# Editing a nanobody against a DsrE family protein

The target is a bacterial DsrE family protein: MHGDKHHDHHEHHGSDDERGRKRRTTIVISRHGMGDAPAELSLKLVQSHLGLLDADDRVPYAICLYGEGVKLAVEGSAVLDELRSLAAKGARVVVCTTCLNFFGLADRLQAGAAGSMKDIVEMQWNAKRVITL

The starting nanobody, numbered sequentially along its chain, is: QVQLVESGGGLVQAGGSLRLSCAASGFTVSDYIMRWYRQAPGKEREWVAAIYWNDGRTYYADSVKGRFTISRDNAKNTVYLQMNSLKPEDTAVYYCNVADYWSSPPFAEYWGQGTQVTVSA

Predicted starting complex, target first:
Amino acid sequence: MHGDKHHDHHEHHGSDDERGRKRRTTIVISRHGMGDAPAELSLKLVQSHLGLLDADDRVPYAICLYGEGVKLAVEGSAVLDELRSLAAKGARVVVCTTCLNFFGLADRLQAGAAGSMKDIVEMQWNAKRVITL
Amino acid sequence: QVQLVESGGGLVQAGGSLRLSCAASGFTVSDYIMRWYRQAPGKEREWVAAIYWNDGRTYYADSVKGRFTISRDNAKNTVYLQMNSLKPEDTAVYYCNVADYWSSPPFAEYWGQGTQVTVSA
């Protein structure tokens, strides 16, 4: 007798079952842009990529930002709207605390949540696919 | 203990309006992204709307944009979904959701039990 609330259709609705894990995609962004390119182009590429994810409702399981990638989640970022929209739709936007502190940006965070490298590792390992931009 | 309790669902004619409420306890609604989801019979749960913790900016699924409004009353620790110009395809169980920003891993999610909305043609 399962005395609890019918977890079978998931009072939690976000179950970590094996089928859910098989569909998870984690996006990793380690630079202020996408690809190894001059800054203006690199930034245009990441904006295009995130904009397409948002427009098509391709909401990743997680978006992990570290290195200079943390600059994408702070005040003034060209992709702030896209990151906030994806987070609003359920993406786990994790922004490296060590990196934010190194750049003096922790008080300017405007998308996602500050998290540890342990959190980033968990987001990567809980996904079926990890895509580095 | 985190609890989310939805209310305000019911039967309404197409073109009508309903206001859903999500009373929260165990946390402060303005500290988190608060969301509404819905699930129609035989369909996957779909995101409907969200309100952002820091500036209260709102986000909507395209299917409800211009018809639904998410808001919050911080004094009552309650989130609302005002649903106008309702259509039969809005028929679903509506769920309130919050993700715990500080959990490990972050974004552990909590859900209410849902409230049924039925829109008749």

Every structure here is a prediction, and every effect on binding is a computational judgment of the modelled interface, not a measurement.

1. We begin with three binder edits: I to L at position 33 in CDR1, plus R to S at position 57 and Y to D at position 59 in CDR2. The mutant is a far poorer predicted binder than the starting design, which remains our reference. In that reference, I33 rests on the target's A87 and A88, R57 forms a salt bridge with its D81, and Y59 covers its R84, S85 and A88. The mutant cannot be placed reliably on the target, and no single edit can be blamed.

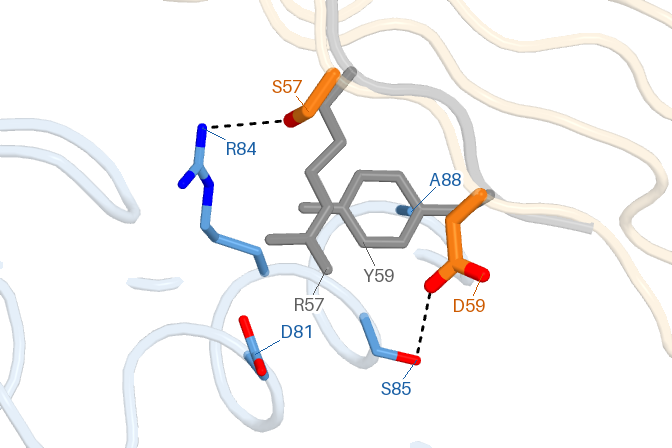
Y to D at position 59 and R to S at position 57, with old side chains gray, new ones orange, and target residues D81, R84, S85 and A88 blue. Each close-up shows one of several predicted models, with close polar atoms joined by dashes; the text counts only contacts that most of the models share.

2. N to S at position 54, in CDR2, is predicted to be harmless. N54 hydrogen bonds to the target's Q110, whereas the shorter serine finds no lasting partner, and the binder shifts. That bond appears dispensable, but with nothing gained, the reference keeps N54.

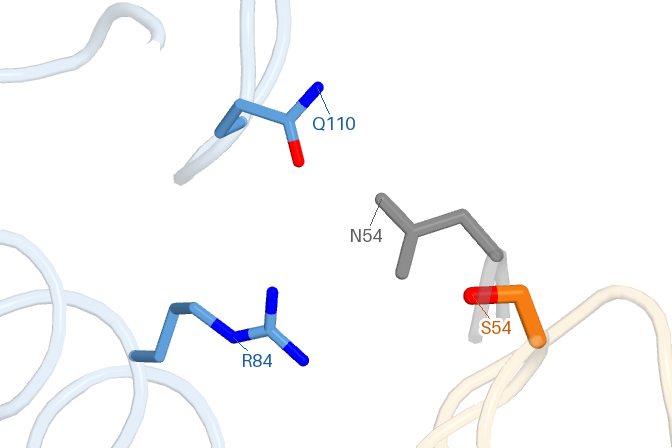
N to S at position 54, with target residues R84 and Q110.

3. With Y to W at position 59, the mutant ranks about level with the reference. Tryptophan lies against the same target residues, R84, S85 and A88, while the binder moves and its W102 meets the target's A113. Either aromatic ring seems able to cover this stretch of helix in this setting. We keep tyrosine.

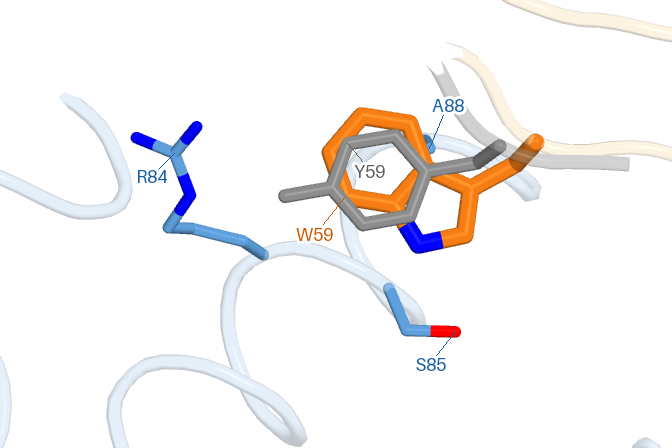
Y to W at position 59, with target residues R84, S85 and A88.

4. A to K at position 50, in CDR2, is predicted to be very harmful. Alanine's methyl group sits against the target's A88, and with lysine there is no dependable model of the complex. A long, charged side chain probably cannot fit this close, nonpolar contact. A50 stays.

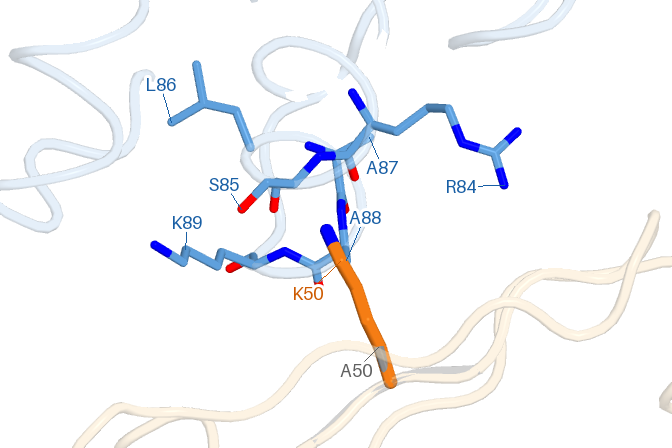
A to K at position 50, overlaid on the reference pose, with target residues R84 through K89.

5. I to Y at position 33 makes a poorer predicted binder. Isoleucine offers a compact hydrophobic surface to the target's A87 and A88. Tyrosine may be too bulky here, although the mutant's placement is too uncertain to show it. The reference is unchanged.

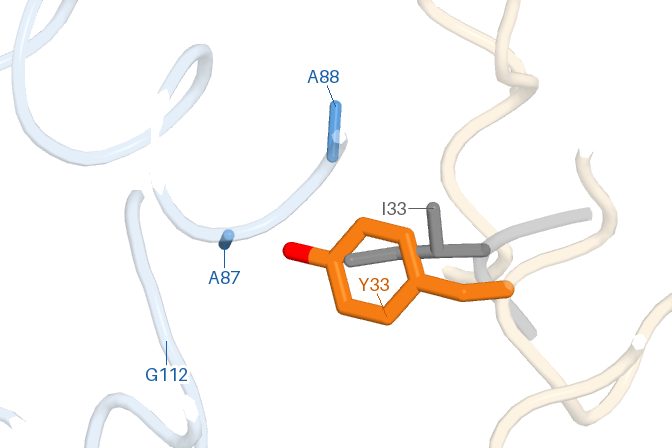
I to Y at position 33, with target residues A87, A88 and G112.

6. After Y to T at position 59, the design ranks far lower and has no well-defined position on the target. Threonine presumably cannot span the target's R84, S85 and A88 as tyrosine does. Since tryptophan is tolerated in this same reference, a broad ring seems to matter, and Y59 stays.

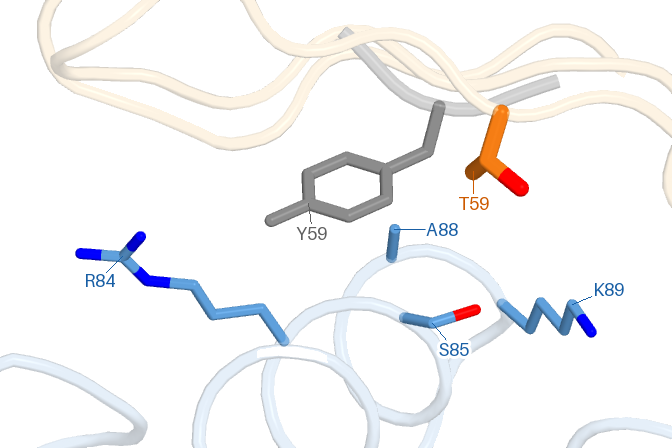
Y to T at position 59, with target residues R84, S85, A88 and K89.

7. R to K at position 57 is predicted to be helpful. Arginine pairs with the target's D81, but also brings its positive charge close to the target's R84. Lysine only grazes both. Easing the repulsion may be worth more here than keeping the salt bridge. This mutant becomes the reference.

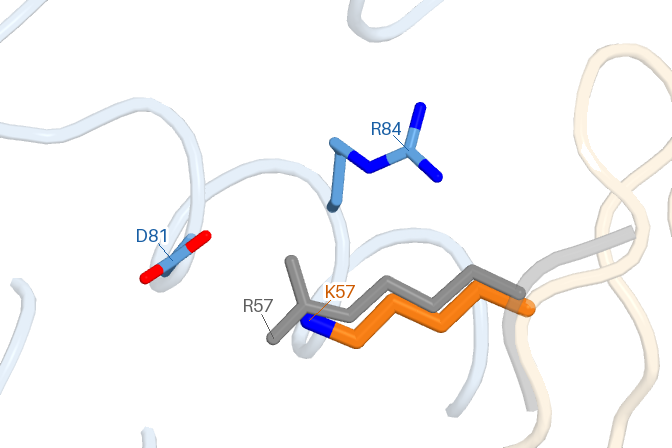
R to K at position 57, with target residues D81 and R84.

8. Next come D to L at position 31 in CDR1, N to E at position 54, and E to D at position 109 in CDR3. Together they give a far better predicted binder. Position 31 has no stable contact before or after, position 54 gives up hydrogen bonds to the target's R84 and Q110, and the shorter D109 keeps the salt bridge to its R92. The binder resettles, with Y32 and Y52 gaining hydrogen bonds to the target backbone at G112 and R84, respectively. Those bonds may explain the gain, though we cannot credit any one edit. All three enter the new reference.

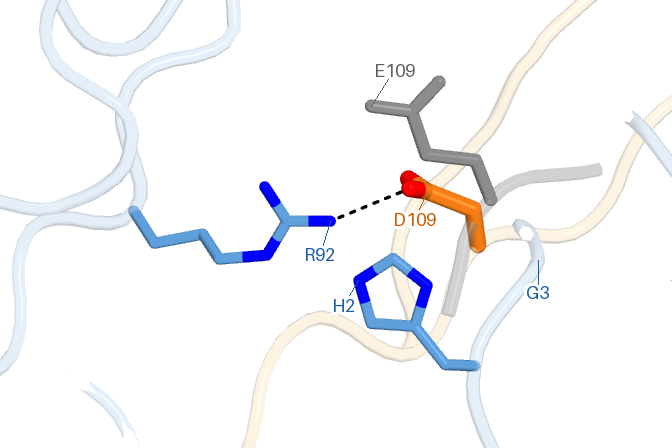
E to D at position 109, with target residues H2, G3 and R92.

9. W to Y at position 102, in CDR3, leaves predicted binding essentially unchanged. Neither ring holds a consistent contact with the target, which probably explains the indifference. The reference retains W102.

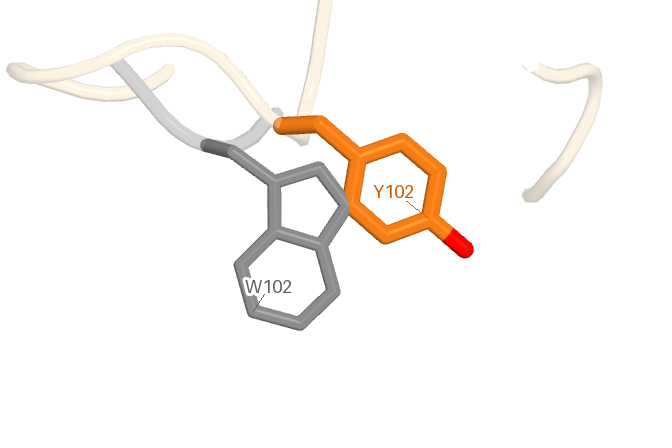
W to Y at position 102, with no target residue near enough to draw.

10. This mutant carries Y to Q at position 101, S to I at position 104 and P to Y at position 105, all in CDR3. It ranks about the same as the reference. Y101's hydrogen bond to the target's G112 backbone and its packing on A113 disappear, as do the faint contacts of S104 with the target's D119 and of P105 with its D119 and M123. As the binder shifts, F107 leaves the target's V93 and G112 and reaches D119. The three edited positions seem adaptable, at least together, but the edits are not kept.

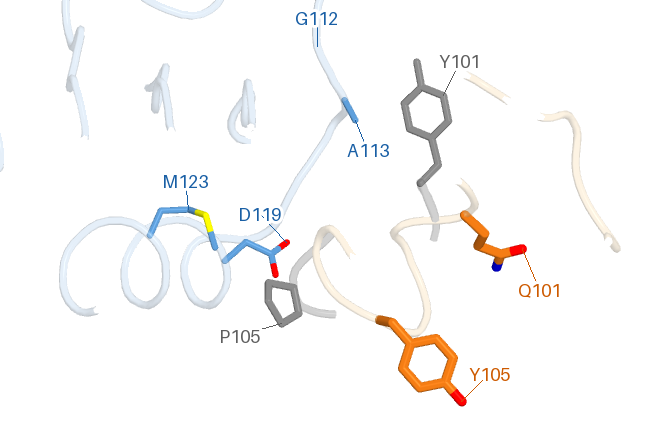
Y to Q at position 101 and P to Y at position 105, with target residues G112, A113, D119 and M123.

11. Combining Y to T at position 32, Y to W at position 52 and F to Y at position 107, one in each CDR, is predicted to be very harmful. T32 loses the hydrogen bond to the target's G112 backbone. W52 preserves the contacts with the target's R84, while Y107 keeps most of its packing, leaves the target's G112 and bonds to its V93 backbone. The binder moves, and its framework residue E44 loses a salt bridge to the target's R23. The losses seem to outweigh the gains, but the edits cannot be separated here. The reference stands.

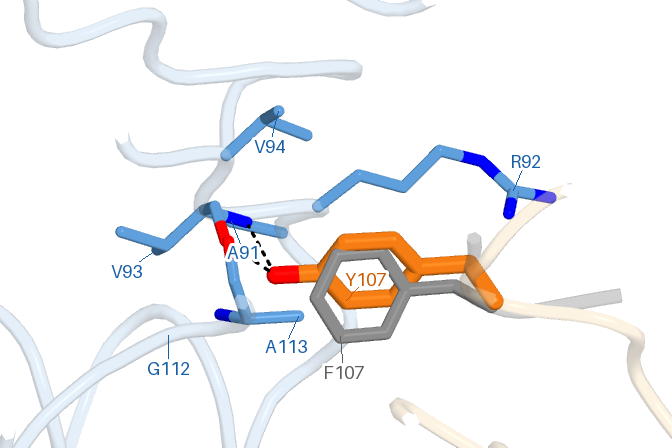
F to Y at position 107, with target residues R92, V93, V94, G112 and A113.

12. K to R at position 57, S to P at position 103 in CDR3 and D to E at position 109 are jointly predicted to be harmless. R57 again approaches the like charge of the target's R84, and in the shifted pose the binder's D55 loses its salt bridge to that residue. Position 103 has no regular partner either way, and E109 still pairs with the target's R92. The contacts do not explain why these reversions cost so little, and lysine's earlier advantage may depend on context. We keep the reference.

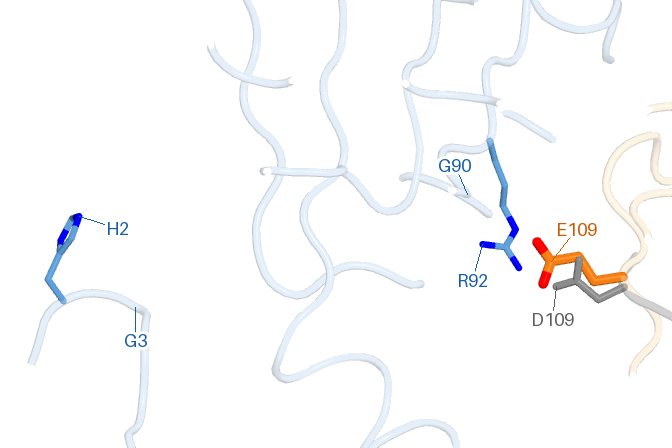
D to E at position 109, with target residues H2, G3, G90 and R92.

13. With D to G at position 55 in CDR2, S to E at position 104 and D to E at position 109, the mutant ranks far lower. Glycine removes the salt bridge to the target's R84, E104 loses serine's light touch on its D119, and E109 holds on to its R92. The binder shifts, and Y32 and Y52 lose their bonds to the target backbone. Mutant 12 tolerates losing the D55 bridge, so that alone is an unlikely explanation. A more flexible CDR2, or an acid near the target's D119, might contribute. None of these edits is kept.

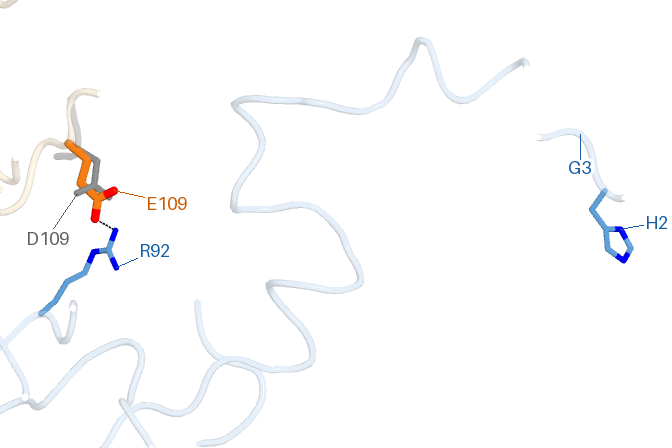
D to E at position 109, with target residues H2, G3 and R92.

14. Y to W at position 59, applied to the current reference, yields a far poorer predicted binder and is set aside. Tryptophan keeps tyrosine's packing on the target's S85 and A88, adds its R84 and hydrogen bonds to S85. However, the binder moves, breaking the links from E44 to the target's R23 and from Y52 to its R84 backbone. The same edit is neutral in mutant 3, which suggests that the larger ring conflicts with the newer pose. Local gains can come at a cost elsewhere.

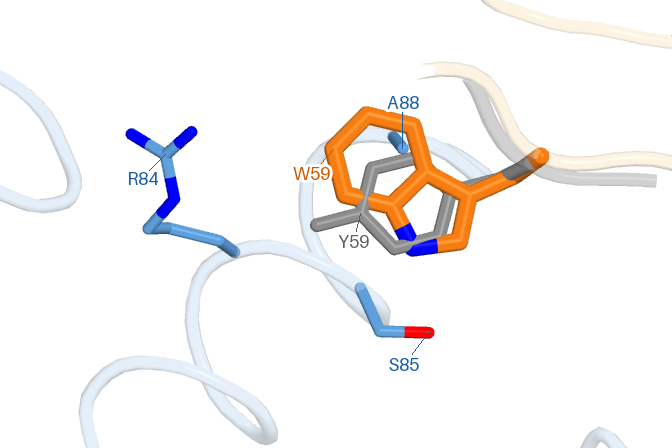
Y to W at position 59, with target residues R84, S85 and A88.

15. Now take L to D at position 31, F to G at position 107 and D to E at position 109. The set is predicted to be strongly harmful. Position 31 still has no firm contact. F107 spreads across the target's R92, V93, V94, G112 and A113, whereas glycine offers only a backbone hydrogen bond to R92. E109 merely brushes the target's G90 and R92, with no salt bridge, and the binder's Y32 and Y52 lose their hydrogen bonds as it shifts. Removing the ring is a plausible cause, though it is not tested alone. The reference holds.

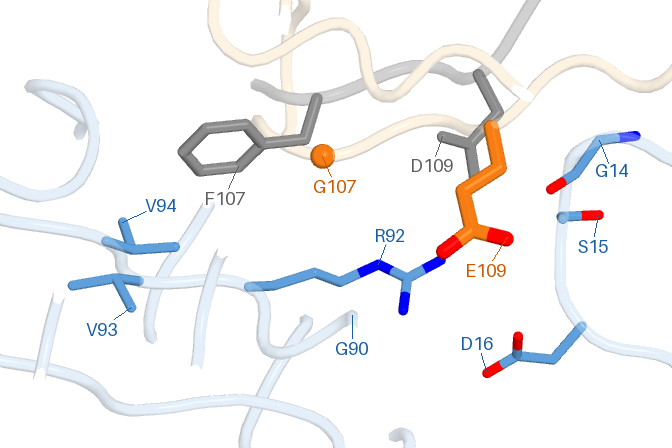
F to G at position 107 and D to E at position 109, with target residues including G90, R92, V93 and V94.

16. On its own, Y to W at position 52 ranks far lower. Tryptophan still leans on the target's R84 but makes no hydrogen bond to its backbone, and the binder's Y32 and F107 both lose contact with the target's G112. W52 keeps that backbone bond in mutant 11, which also fares badly, so displacement by the larger ring may matter more than the bond itself. Y52 stays.

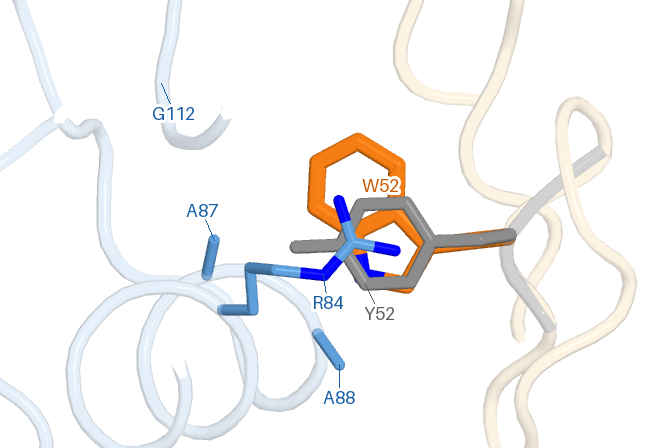
Y to W at position 52, with target residues R84, A87, A88 and G112.

17. A to M at position 50, S to K at position 104 and D to Q at position 109 produce a much poorer predicted binder. In the reference, these positions respectively sit against the target's A88, skim its D119 and pair with its R92. The mutant has no trustworthy pose. Crowding at position 50 would agree with mutant 4, and neutral glutamine cannot form a salt bridge, but either explanation is an inference. We discard the set.

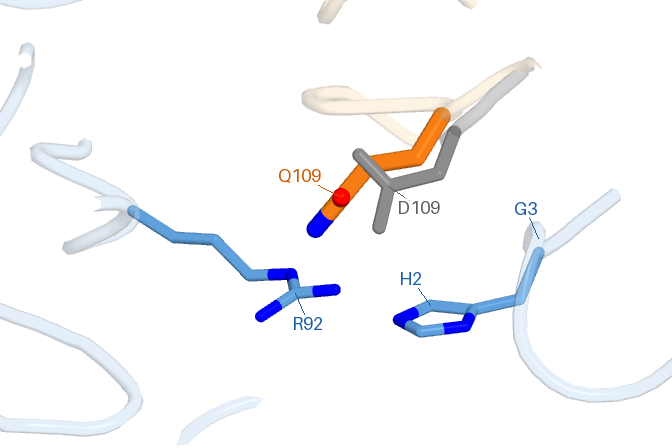
D to Q at position 109, overlaid on the reference pose, with target residues H2, G3 and R92.

18. The mutant with Y to H at position 52, Y to Q at position 59 and F to L at position 107 ranks far lower and is not kept. The two tyrosines cover the target helix at R84, S85 and A88, while F107 lies on the neighbouring strands. Shrinking all three probably removes too much packing, although the modelled complex is too uncertain to reveal new contacts.

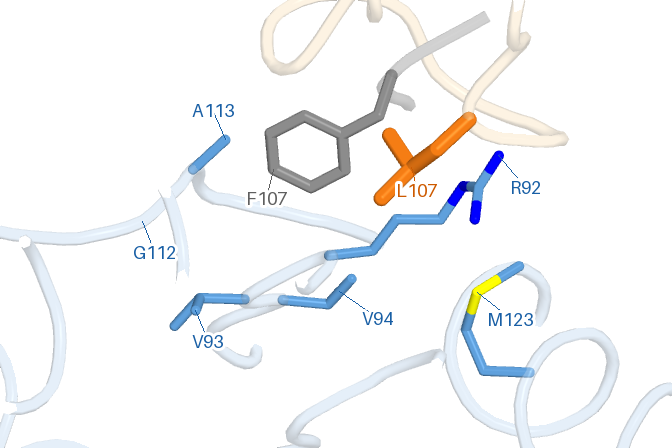
F to L at position 107, with target residues R92, V93, V94, G112, A113 and M123.

The best design overall is mutant 8, a far better predicted binder than the start, with a confidently modelled interface. It carries D to L at position 31, N to E at position 54, R to K at position 57 and E to D at position 109.

Its sequence is: QVQLVESGGGLVQAGGSLRLSCAASGFTVSLYIMRWYRQAPGKEREWVAAIYWEDGKTYYADSVKGRFTISRDNAKNTVYLQMNSLKPEDTAVYYCNVADYWSSPPFADYWGQGTQVTVSA

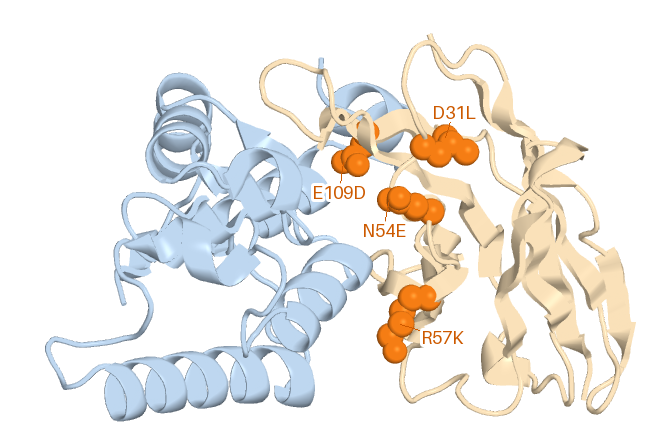
The whole final complex, with the target pale blue, the binder pale orange, and side chains that differ from the start as orange spheres.

So what does this target want? Along its helix from R84 to K89, the predictions favor a close fit: a small residue at binder position 50, a compact hydrophobic one at 33, and tyrosines at 52 and 59. The binder's R35 bonds to the helix backbone and W47 rests on the target's K89, though neither is tested by an edit. On the target's strands and adjoining loop, the predictions favor phenylalanine at binder position 107 and a hydrogen-bonding tyrosine at 32, with support only from combined edits.

Around this core, the favored design meets the target's arginines with acids: D55 for R84, D109 for R92, and E44 for R19 and R23. Glutamate can also serve at binder position 109, lysine is preferred at 57 in at least one setting, and positions 54 and 101 through 105 tolerate some variation. The predictions argue against bulk at binder positions 33 and 50, small side chains at 59 and probably 107, and tryptophan at 52 or, in the final setting, 59. They favor preserving the fit of the whole interface over adding contacts at one spot.